# Minibinder substitutions against Caulobacter YjbR

Target, the YjbR protein from Caulobacter: MTREHIMTPDAFSSLATRLSPAVKSHRVLDTVQFRLGGRAFATLGWPEAGRAVVKLSLKDQAAALALSDAVSVDASRPRNSGLTLIRLERIDDDAMAYILTAAFSEAYAKAARSQPARGRAATLGVG

Starting binder: SALEKLALLVLEKARGRQESPEFMEDYRELEEAFLEFLRSRGKNPEEYRRAKRRLRRAILNLLVQYDFDFDFEEEFLELEEEEEEEEQ

A model of the two together, with the target as the first chain:
């Protein structure tokens, strides 16, 4: 039996912030950004209320598109950006949690790549 | 204004970053939107609102797509409060 479910902005925020104590949220104009270090991996309220965008690797974007019909590609830059649009009214909690985890993991991986420098392991702000 | 201050902060943090052709296009759009916004003040309300929407979108487009190291917590709250007071 499939139950209809609507993701709320508060539920979205809870899922995003529970990924790690290192996740910070900030209100930016009409949106809320969820950041790991200097990387905003998810933005609630973009491009408009009731929607969100997450940054995914292209592999994870393809998986997200296959996972839910609430997921679409940013038509302005579909091939290179990894920007992945979500309609909150059409996505269930499990799909949203999976996608947010993938976005966080991509941000974590990118942060690791940007700090190779000292002959020591780079320090990441996870947990 | 608060929007002007935010635009200037983003432009300053983005200045000289040549991360990709896409970044440069987005940076140029923010510059153009900012100049349009500045020139729209004192003009008809429709032109001002259009310029304001363009500027807000250009700011978010950069902040959504790229990494910026701001301390958002205090300054953004104060800027939003100031803008609301001025409009009333």

All structures and binding effects described here were predicted by computation, not measured in a laboratory.

## 1. E22D + R57L

In the starting binder, the first lead, Glu22 had no stable contact and Arg57 lay against the target's Trp46. In simulations, this mutant was predicted to bind about as favorably as the current lead, which was retained. Asp22 reached the target's Pro78 while Leu57 lost Trp46, suggesting that this Trp46 contact was dispensable or compensated.

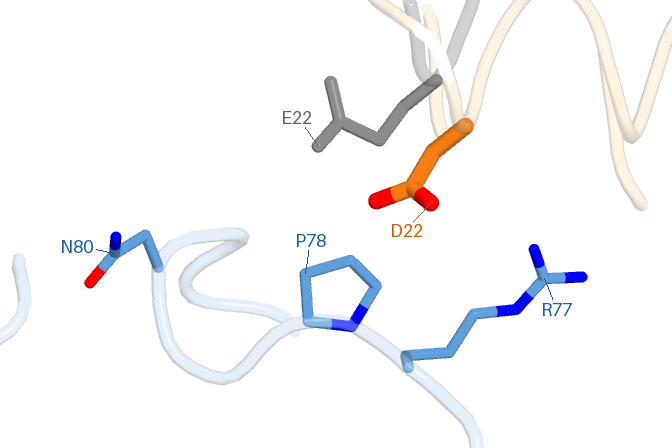
E22D near target Arg77, Pro78 and Asn80, with the old side chain gray, the new one orange and target residues blue. In every panel, a dashed line is a polar contact in that particular model; the text follows the consensus of the predictions, so the two can differ.

## 2. D67E + D69L + F72I

Binder loop residue Asp67 formed a salt bridge with target Arg39, Asp69 grazed Arg35, and Phe72 in helix 4 covered His26, Val28 and Arg35. Following these substitutions, the modelled complex was less stable. Glu67 paired with both target Arg39 and Lys55, but Leu69 and Ile72 made no lasting contact, and binder Val64 lost its backbone hydrogen bond to Lys55. The longer acid may have displaced the loop.

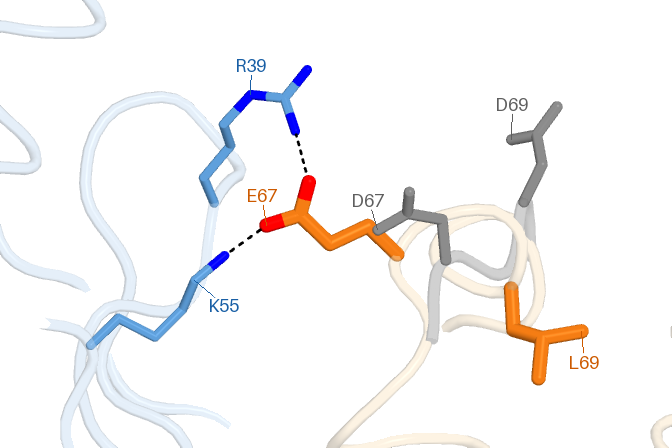
D67E and D69L near target Arg39 and Lys55, with the old binder laid onto the new pose.

## 3. N61V + D67Q

Asn61 in binder helix 3 skimmed target Trp46 and Arg77, while Asp67 held Arg39. Introducing the pair decreased predicted affinity. Val61 settled against Trp46, but neutral Gln67 lost the salt bridge, and binder Val64's bond to Lys55 disappeared again. Position 67 plausibly needed both the charge and the short reach of aspartate.

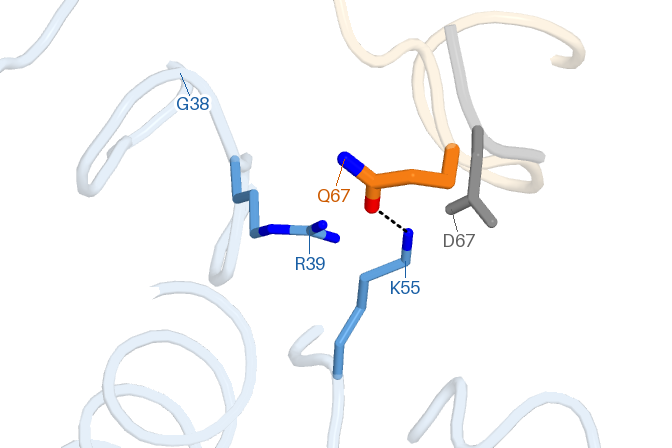
D67Q near target Gly38, Arg39 and Lys55, with the old binder laid onto the new pose.

## 4. D26E + L60A

Asp26 in binder helix 2 paired with target Arg77, and Leu60 in helix 3 nestled among Val28, Leu29, Thr31 and Trp46. Once both were replaced, the computed interaction was severely undermined. Glu26 kept the salt bridge, whereas Ala60 only brushed Trp46. Emptying a largely hydrophobic site was the likelier cause, though neither substitution was tested alone.

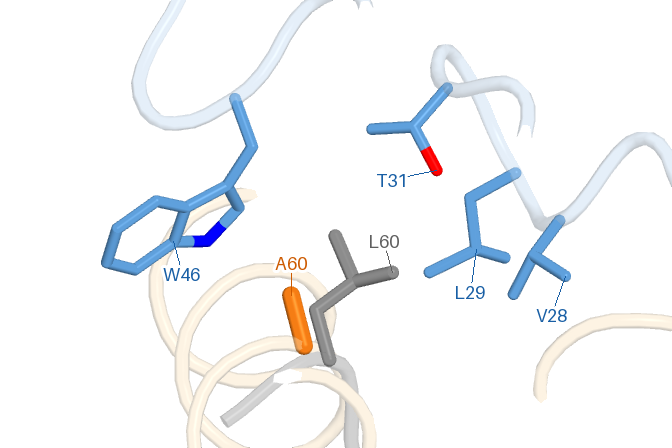
L60A among target Val28, Leu29, Thr31 and Trp46.

## 5. E22P + F68H + F72N

Binder Glu22 was free, Phe68 hydrogen-bonded through its backbone to target Arg35 and Gly38, and Phe72 covered His26, Val28 and Arg35. The mutant's predicted binding was judged roughly equivalent, and the current lead stood. Pro22 and His68 made only glancing contacts and Asn72 none, while binder Asp67 gained a salt bridge to target Lys110. Phe72 thus appeared expendable, making its loss a weaker explanation for mutant 2.

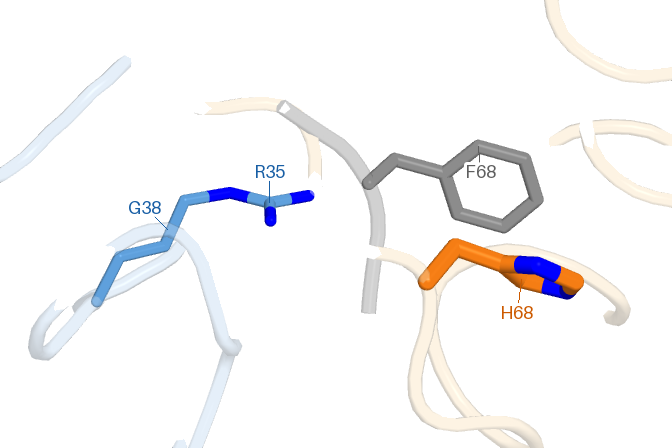
F68H beside target Arg35 and Gly38.

## 6. F70M + E73F + E81R

In binder helix 4, Phe70 and Glu81 had no settled partners, and Glu73 touched target His26. In simulations, this mutant was predicted to bind more favorably, and it became the current lead. Met70 reached target Gly37, Phe73 lay against Arg35, and binder Leu77 picked up His26, while Arg81 had no steady contact. The new nonpolar contacts may have outweighed those lost by binder Leu6 and Gln65, but no single substitution could be credited.

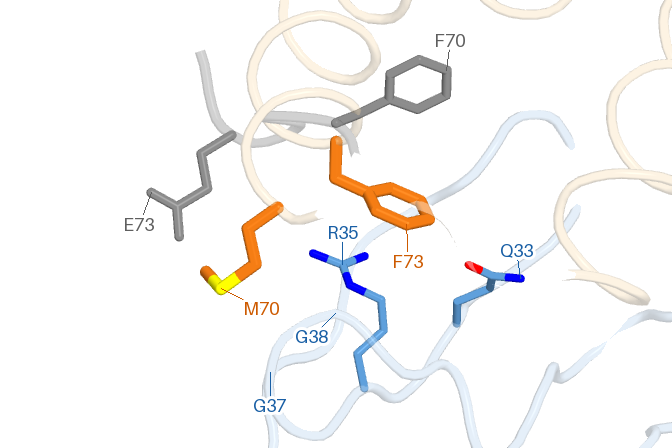
E73F and F70M near target Gln33, Arg35, Gly37 and Gly38, with the old binder laid onto the new pose.

## 7. L60Y + Q65R

In the current lead, Leu60 contacted target Val28, Thr31 and Trp46, and Gln65 rested against Arg77. Following the substitutions, the modelled complex was about equally stable, so neither was kept. Tyr60 spanned target Leu29, Asp30, Thr31 and Trp46, showing that a ring could fit. Arg65 added Trp46 and Leu83, but its positive charge near Arg77 may have cancelled any benefit.

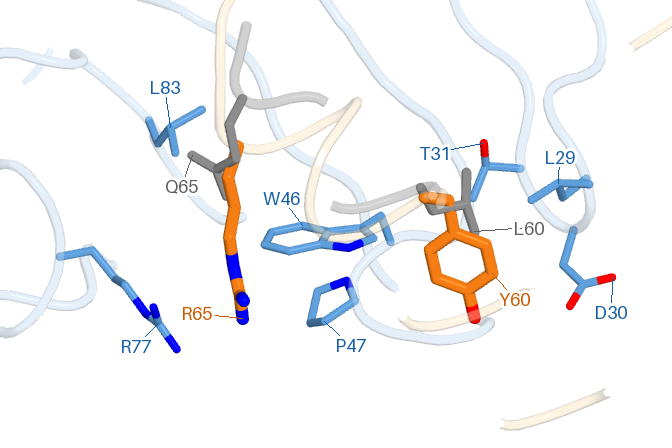
L60Y and Q65R with target Leu29, Asp30, Thr31, Trp46, Pro47, Arg77 and Leu83.

## 8. D26A + E80R

Binder Asp26 paired with target Arg77, while Glu80 in helix 4 lay against Val28 and Leu29 and hydrogen-bonded to the Leu29 backbone. Introducing these substitutions sharply decreased predicted affinity. Ala26 lost its partner, and Arg80 moved to target Arg27, bonding to its backbone. Removing two acids and adding a base probably suited this arginine-rich surface poorly.

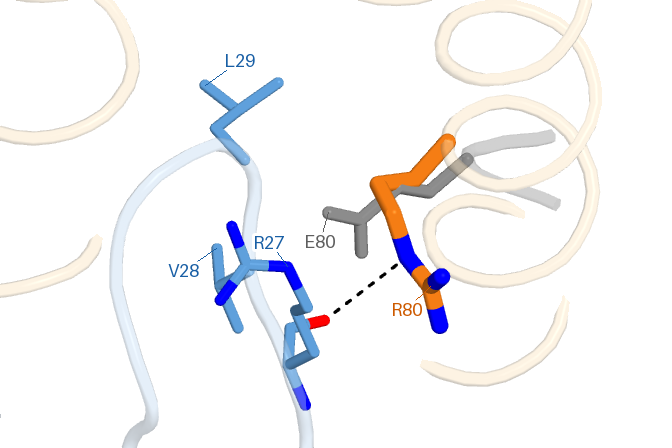
E80R beside target Arg27, Val28 and Leu29.

## 9. E22I + D67H + E80Y

Binder Glu22 now touched target Pro78, Asp67 formed a salt bridge with Lys55, and Glu80 bonded to the Leu29 backbone. With all three replaced, the computed interaction was weakened. Ile22 contacted Arg77 and Pro78, His67 bonded to the Gly38 backbone, and Tyr80 retained the Leu29 bond. These contacts apparently could not offset the lost salt bridge and negative charge.

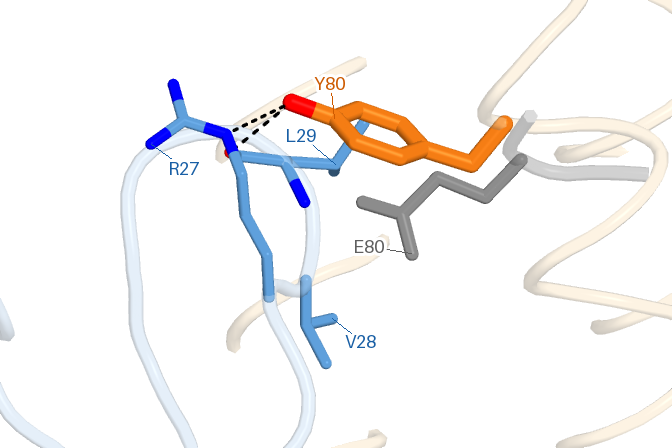
E80Y beside target Arg27, Val28 and Leu29.

## 10. V64D + E84R

Val64 in binder helix 3 sat against target Thr43 and Trp46, and Glu84 in helix 4 paired with Arg27. The mutant's predicted binding was judged worse than the current lead's. Asp64 hydrogen-bonded to Thr43 and Trp46, but stripping water from a carboxylate in this largely nonpolar site was probably costly. Arg84 also put a like charge beside Arg27.

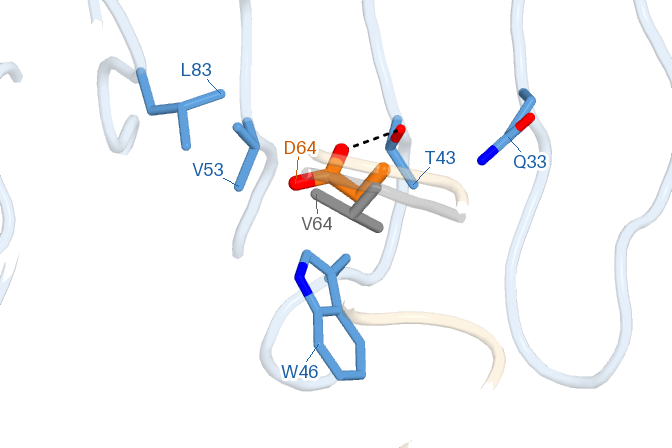
V64D among target Gln33, Thr43, Trp46, Val53 and Leu83.

## 11. V64Y + E80Y + E84Q

Binder Val64 adjoined target Thr43 and Trp46, Glu80 held Leu29, and Glu84 paired with Arg27. In simulations, this mutant was predicted to bind far less favorably than the current lead. Tyr64 reached Trp46, Val53 and Leu83 but left Thr43, Tyr80 lacked the Leu29 hydrogen bond, and Gln84 lost contact. Crowding at position 64 may have compounded the removal of two acids.

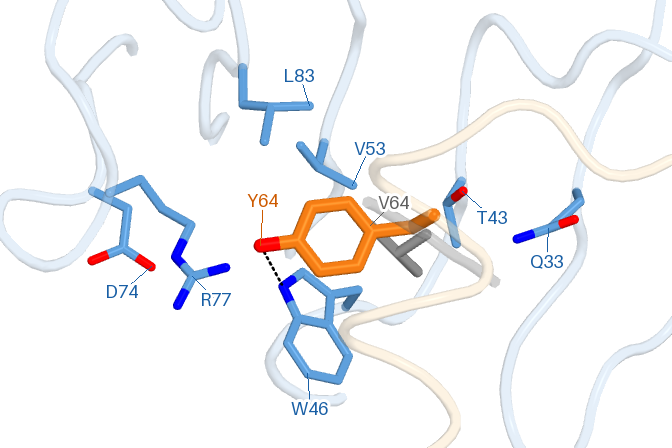
V64Y with target Gln33, Thr43, Trp46, Val53, Asp74, Arg77 and Leu83.

## 12. E22P + R57K + E84S

Binder Glu22 touched target Pro78, Arg57 leaned on Trp46, and Glu84 paired with Arg27. Following these substitutions, the modelled complex was about as stable as before, and the current lead remained. Pro22 and Lys57 kept the same partners, and Ser84 hydrogen-bonded to Arg27. The salt bridge from position 84 therefore seemed optional, pointing more toward positions 64 and 80 in the preceding mutants.

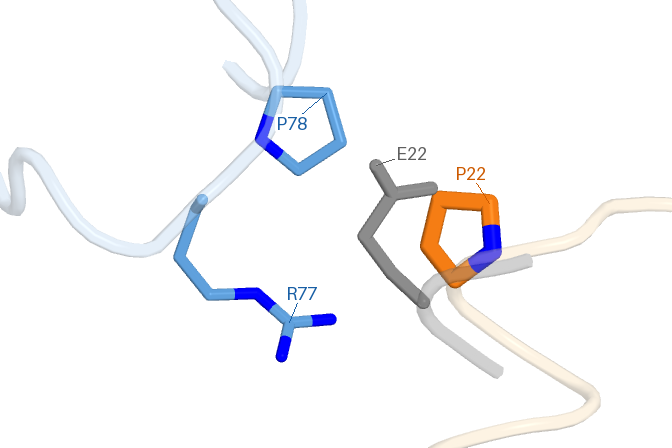
E22P near target Arg77 and Pro78.

## 13. D26A + L60F + F76W

Binder Asp26 paired with target Arg77, Leu60 occupied the site beside Trp46, and Phe76 in helix 4 touched Val28. Introducing the three substitutions greatly decreased predicted affinity. The binder shifted, and although Phe60 kept leucine's partners, Ala26 and Trp76 had none. Since Tyr60 had been tolerated, the lost Arg77 salt bridge or the bulky tryptophan seemed more suspect than the ring at 60.

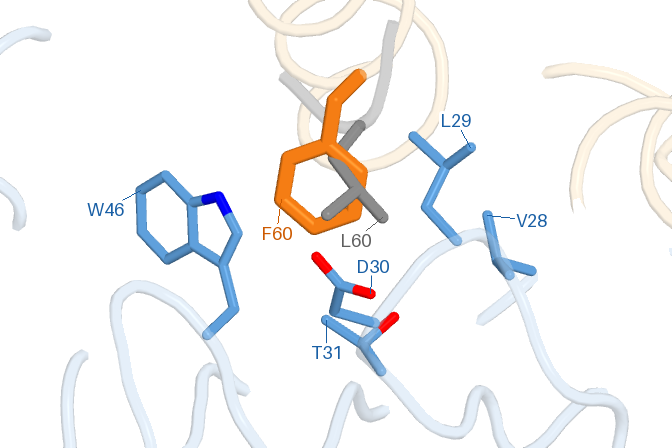
L60F among target Val28, Leu29, Asp30, Thr31 and Trp46.

## 14. Q65D + E74D

Gln65 at the end of binder helix 3 rested against target Arg77, while Glu74 in helix 4 had no stable partner. Once both became aspartate, the computed interaction was strengthened, and this mutant became the current lead. Asp65 formed a salt bridge with Arg77 and touched Leu83, and Asp74 paired with Arg35. Binder Met70 moved onto target Gln33 and Arg35 and gained a backbone bond to Gly38. Short acids apparently matched these arginines well, although their separate contributions remained unknown.

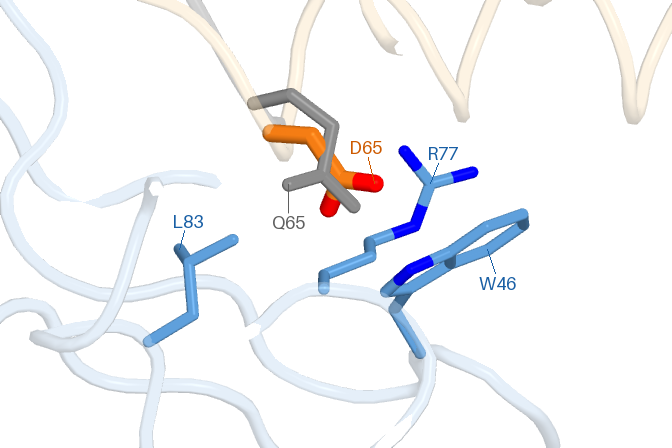
Q65D with target Trp46, Arg77 and Leu83.

## 15. F68T + M70G

Binder Phe68 only skimmed target Gly38 and Arg39, whereas Met70 engaged Gln33, Arg35 and Gly38. The mutant's predicted binding was judged much worse. Thr68 hydrogen-bonded to Arg35 and Gly38, but Gly70 made no contact, the binder shifted, and its Asp74 lost Arg35. Flexible glycine, lacking a side chain, may have loosened the start of helix 4.

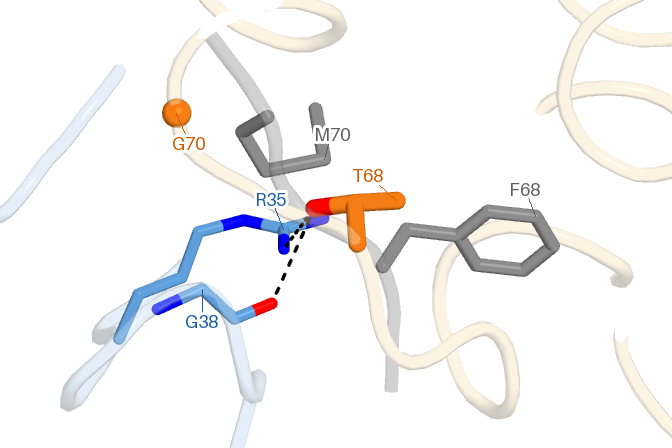
M70G and F68T near target Arg35 and Gly38, with the old binder laid onto the new pose.

## 16. F68L + E78R + R81A

Binder Phe68 grazed target Gly38 and Arg39, Glu78 was free, and Arg81 now lay against Arg27. In simulations, this mutant was predicted to bind far less favorably than the current lead. None of the new residues held a contact, and in the shifted complex binder Asp67 traded target Arg39 for Lys55, while Met70 lost Gln33 and its Gly38 bond. Phe68 may have shaped the loop, a role that aromatic histidine could perhaps also fill.

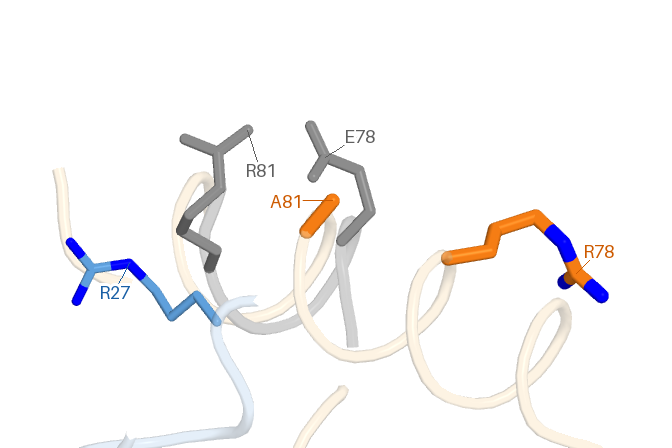
R81A and E78R with target Arg27.

## 17. E22W + Y66W + D69Y

Binder Glu22 brushed target Arg79, Tyr66 bonded through its backbone to Lys55, and Asp69 lightly touched Gly38 and Arg39. Following the substitutions, the modelled complex was much less stable. No reliable binding arrangement emerged, so contacts could not explain the result. Two larger rings may have distorted the loop.

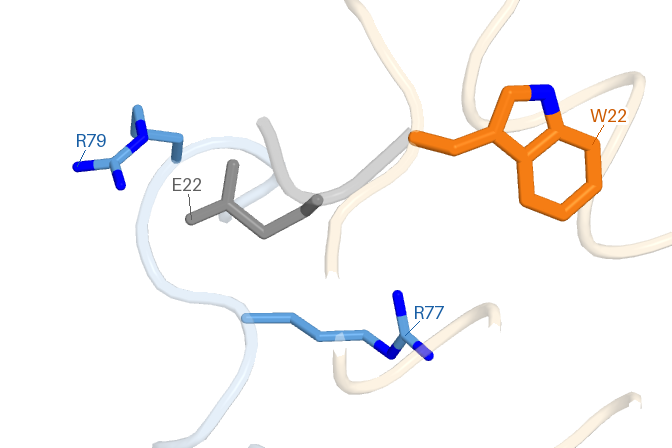
E22W near target Arg77 and Arg79, with the mutant laid onto the earlier design's pose.

## 18. L3F + F68P + E80I

Leu3 in binder helix 1 grazed target Leu29, Phe68 skimmed Gly38 and Arg39, and Glu80 lay against Leu29. Introducing these substitutions strongly decreased predicted affinity. Phe3 made no lasting contact, Pro68 only brushed Gly38, and Ile80 kept Leu29. The binder shifted, and its Met70 again lost Gln33 and the Gly38 bond. Proline may have constrained the loop unfavorably, with the lost charge at 80 adding to the cost.

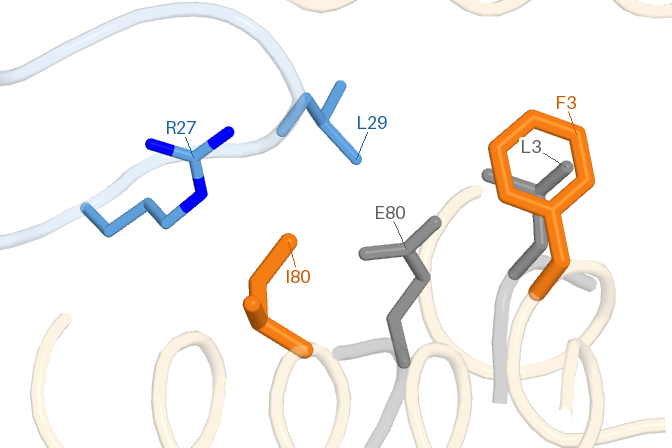
E80I and L3F near target Arg27 and Leu29.

## The final design and what YjbR favors

The best design was mutant 14, carrying Q65D + F70M + E73F + E74D + E81R. It was predicted to bind far better than the starting binder, with a confidently modelled interface.

Final binder: SALEKLALLVLEKARGRQESPEFMEDYRELEEAFLEFLRSRGKNPEEYRRAKRRLRRAILNLLVDYDFDMDFFDEFLELEREEEEEEQ

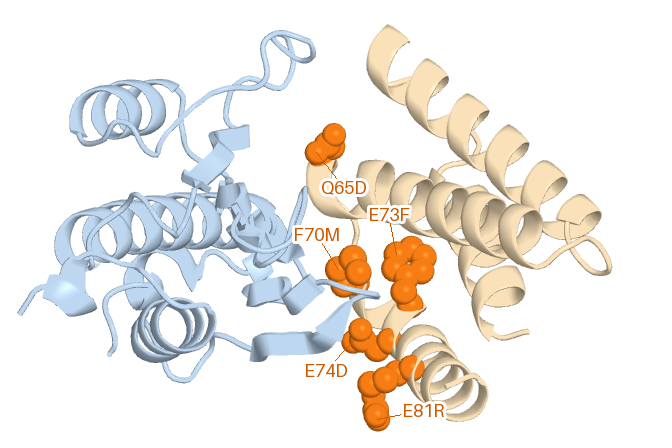
The final complex, with the target pale blue, the binder pale orange and side chains that differ from the start as orange spheres.

The predictions favored a hydrophobic center on binder helix 3, with leucine at 60 against target Leu29, Thr31 and Trp46, and compact valine at 64 against Thr43, Trp46 and Val53. Binder Leu6, Ile59 and Leu77 further enclosed Leu29. Mutants with alanine at 60, or aspartate or tyrosine at 64, lost ground.

Around that center, the predictions favored short acids facing target arginines: Asp65 with Arg77, Asp67 with Arg39 and Asp74 with Arg35. Binder Arg56 supplied the opposite pairing with target Asp30, and Met70 lay over Gln33 and Arg35. Every mutant replacing binder Asp26, Asp67 or Glu80 fared worse, although Asp26 was not among the final contacts.

The models also argued against glycine at binder position 70, nonaromatic residues at 68 and added bulk in the loop, while 22, 57, 72 and 84 tolerated some changes. Because substitutions always came in groups, these preferences remained inferences, and new hydrogen bonds or contacts alone often failed to improve predicted binding.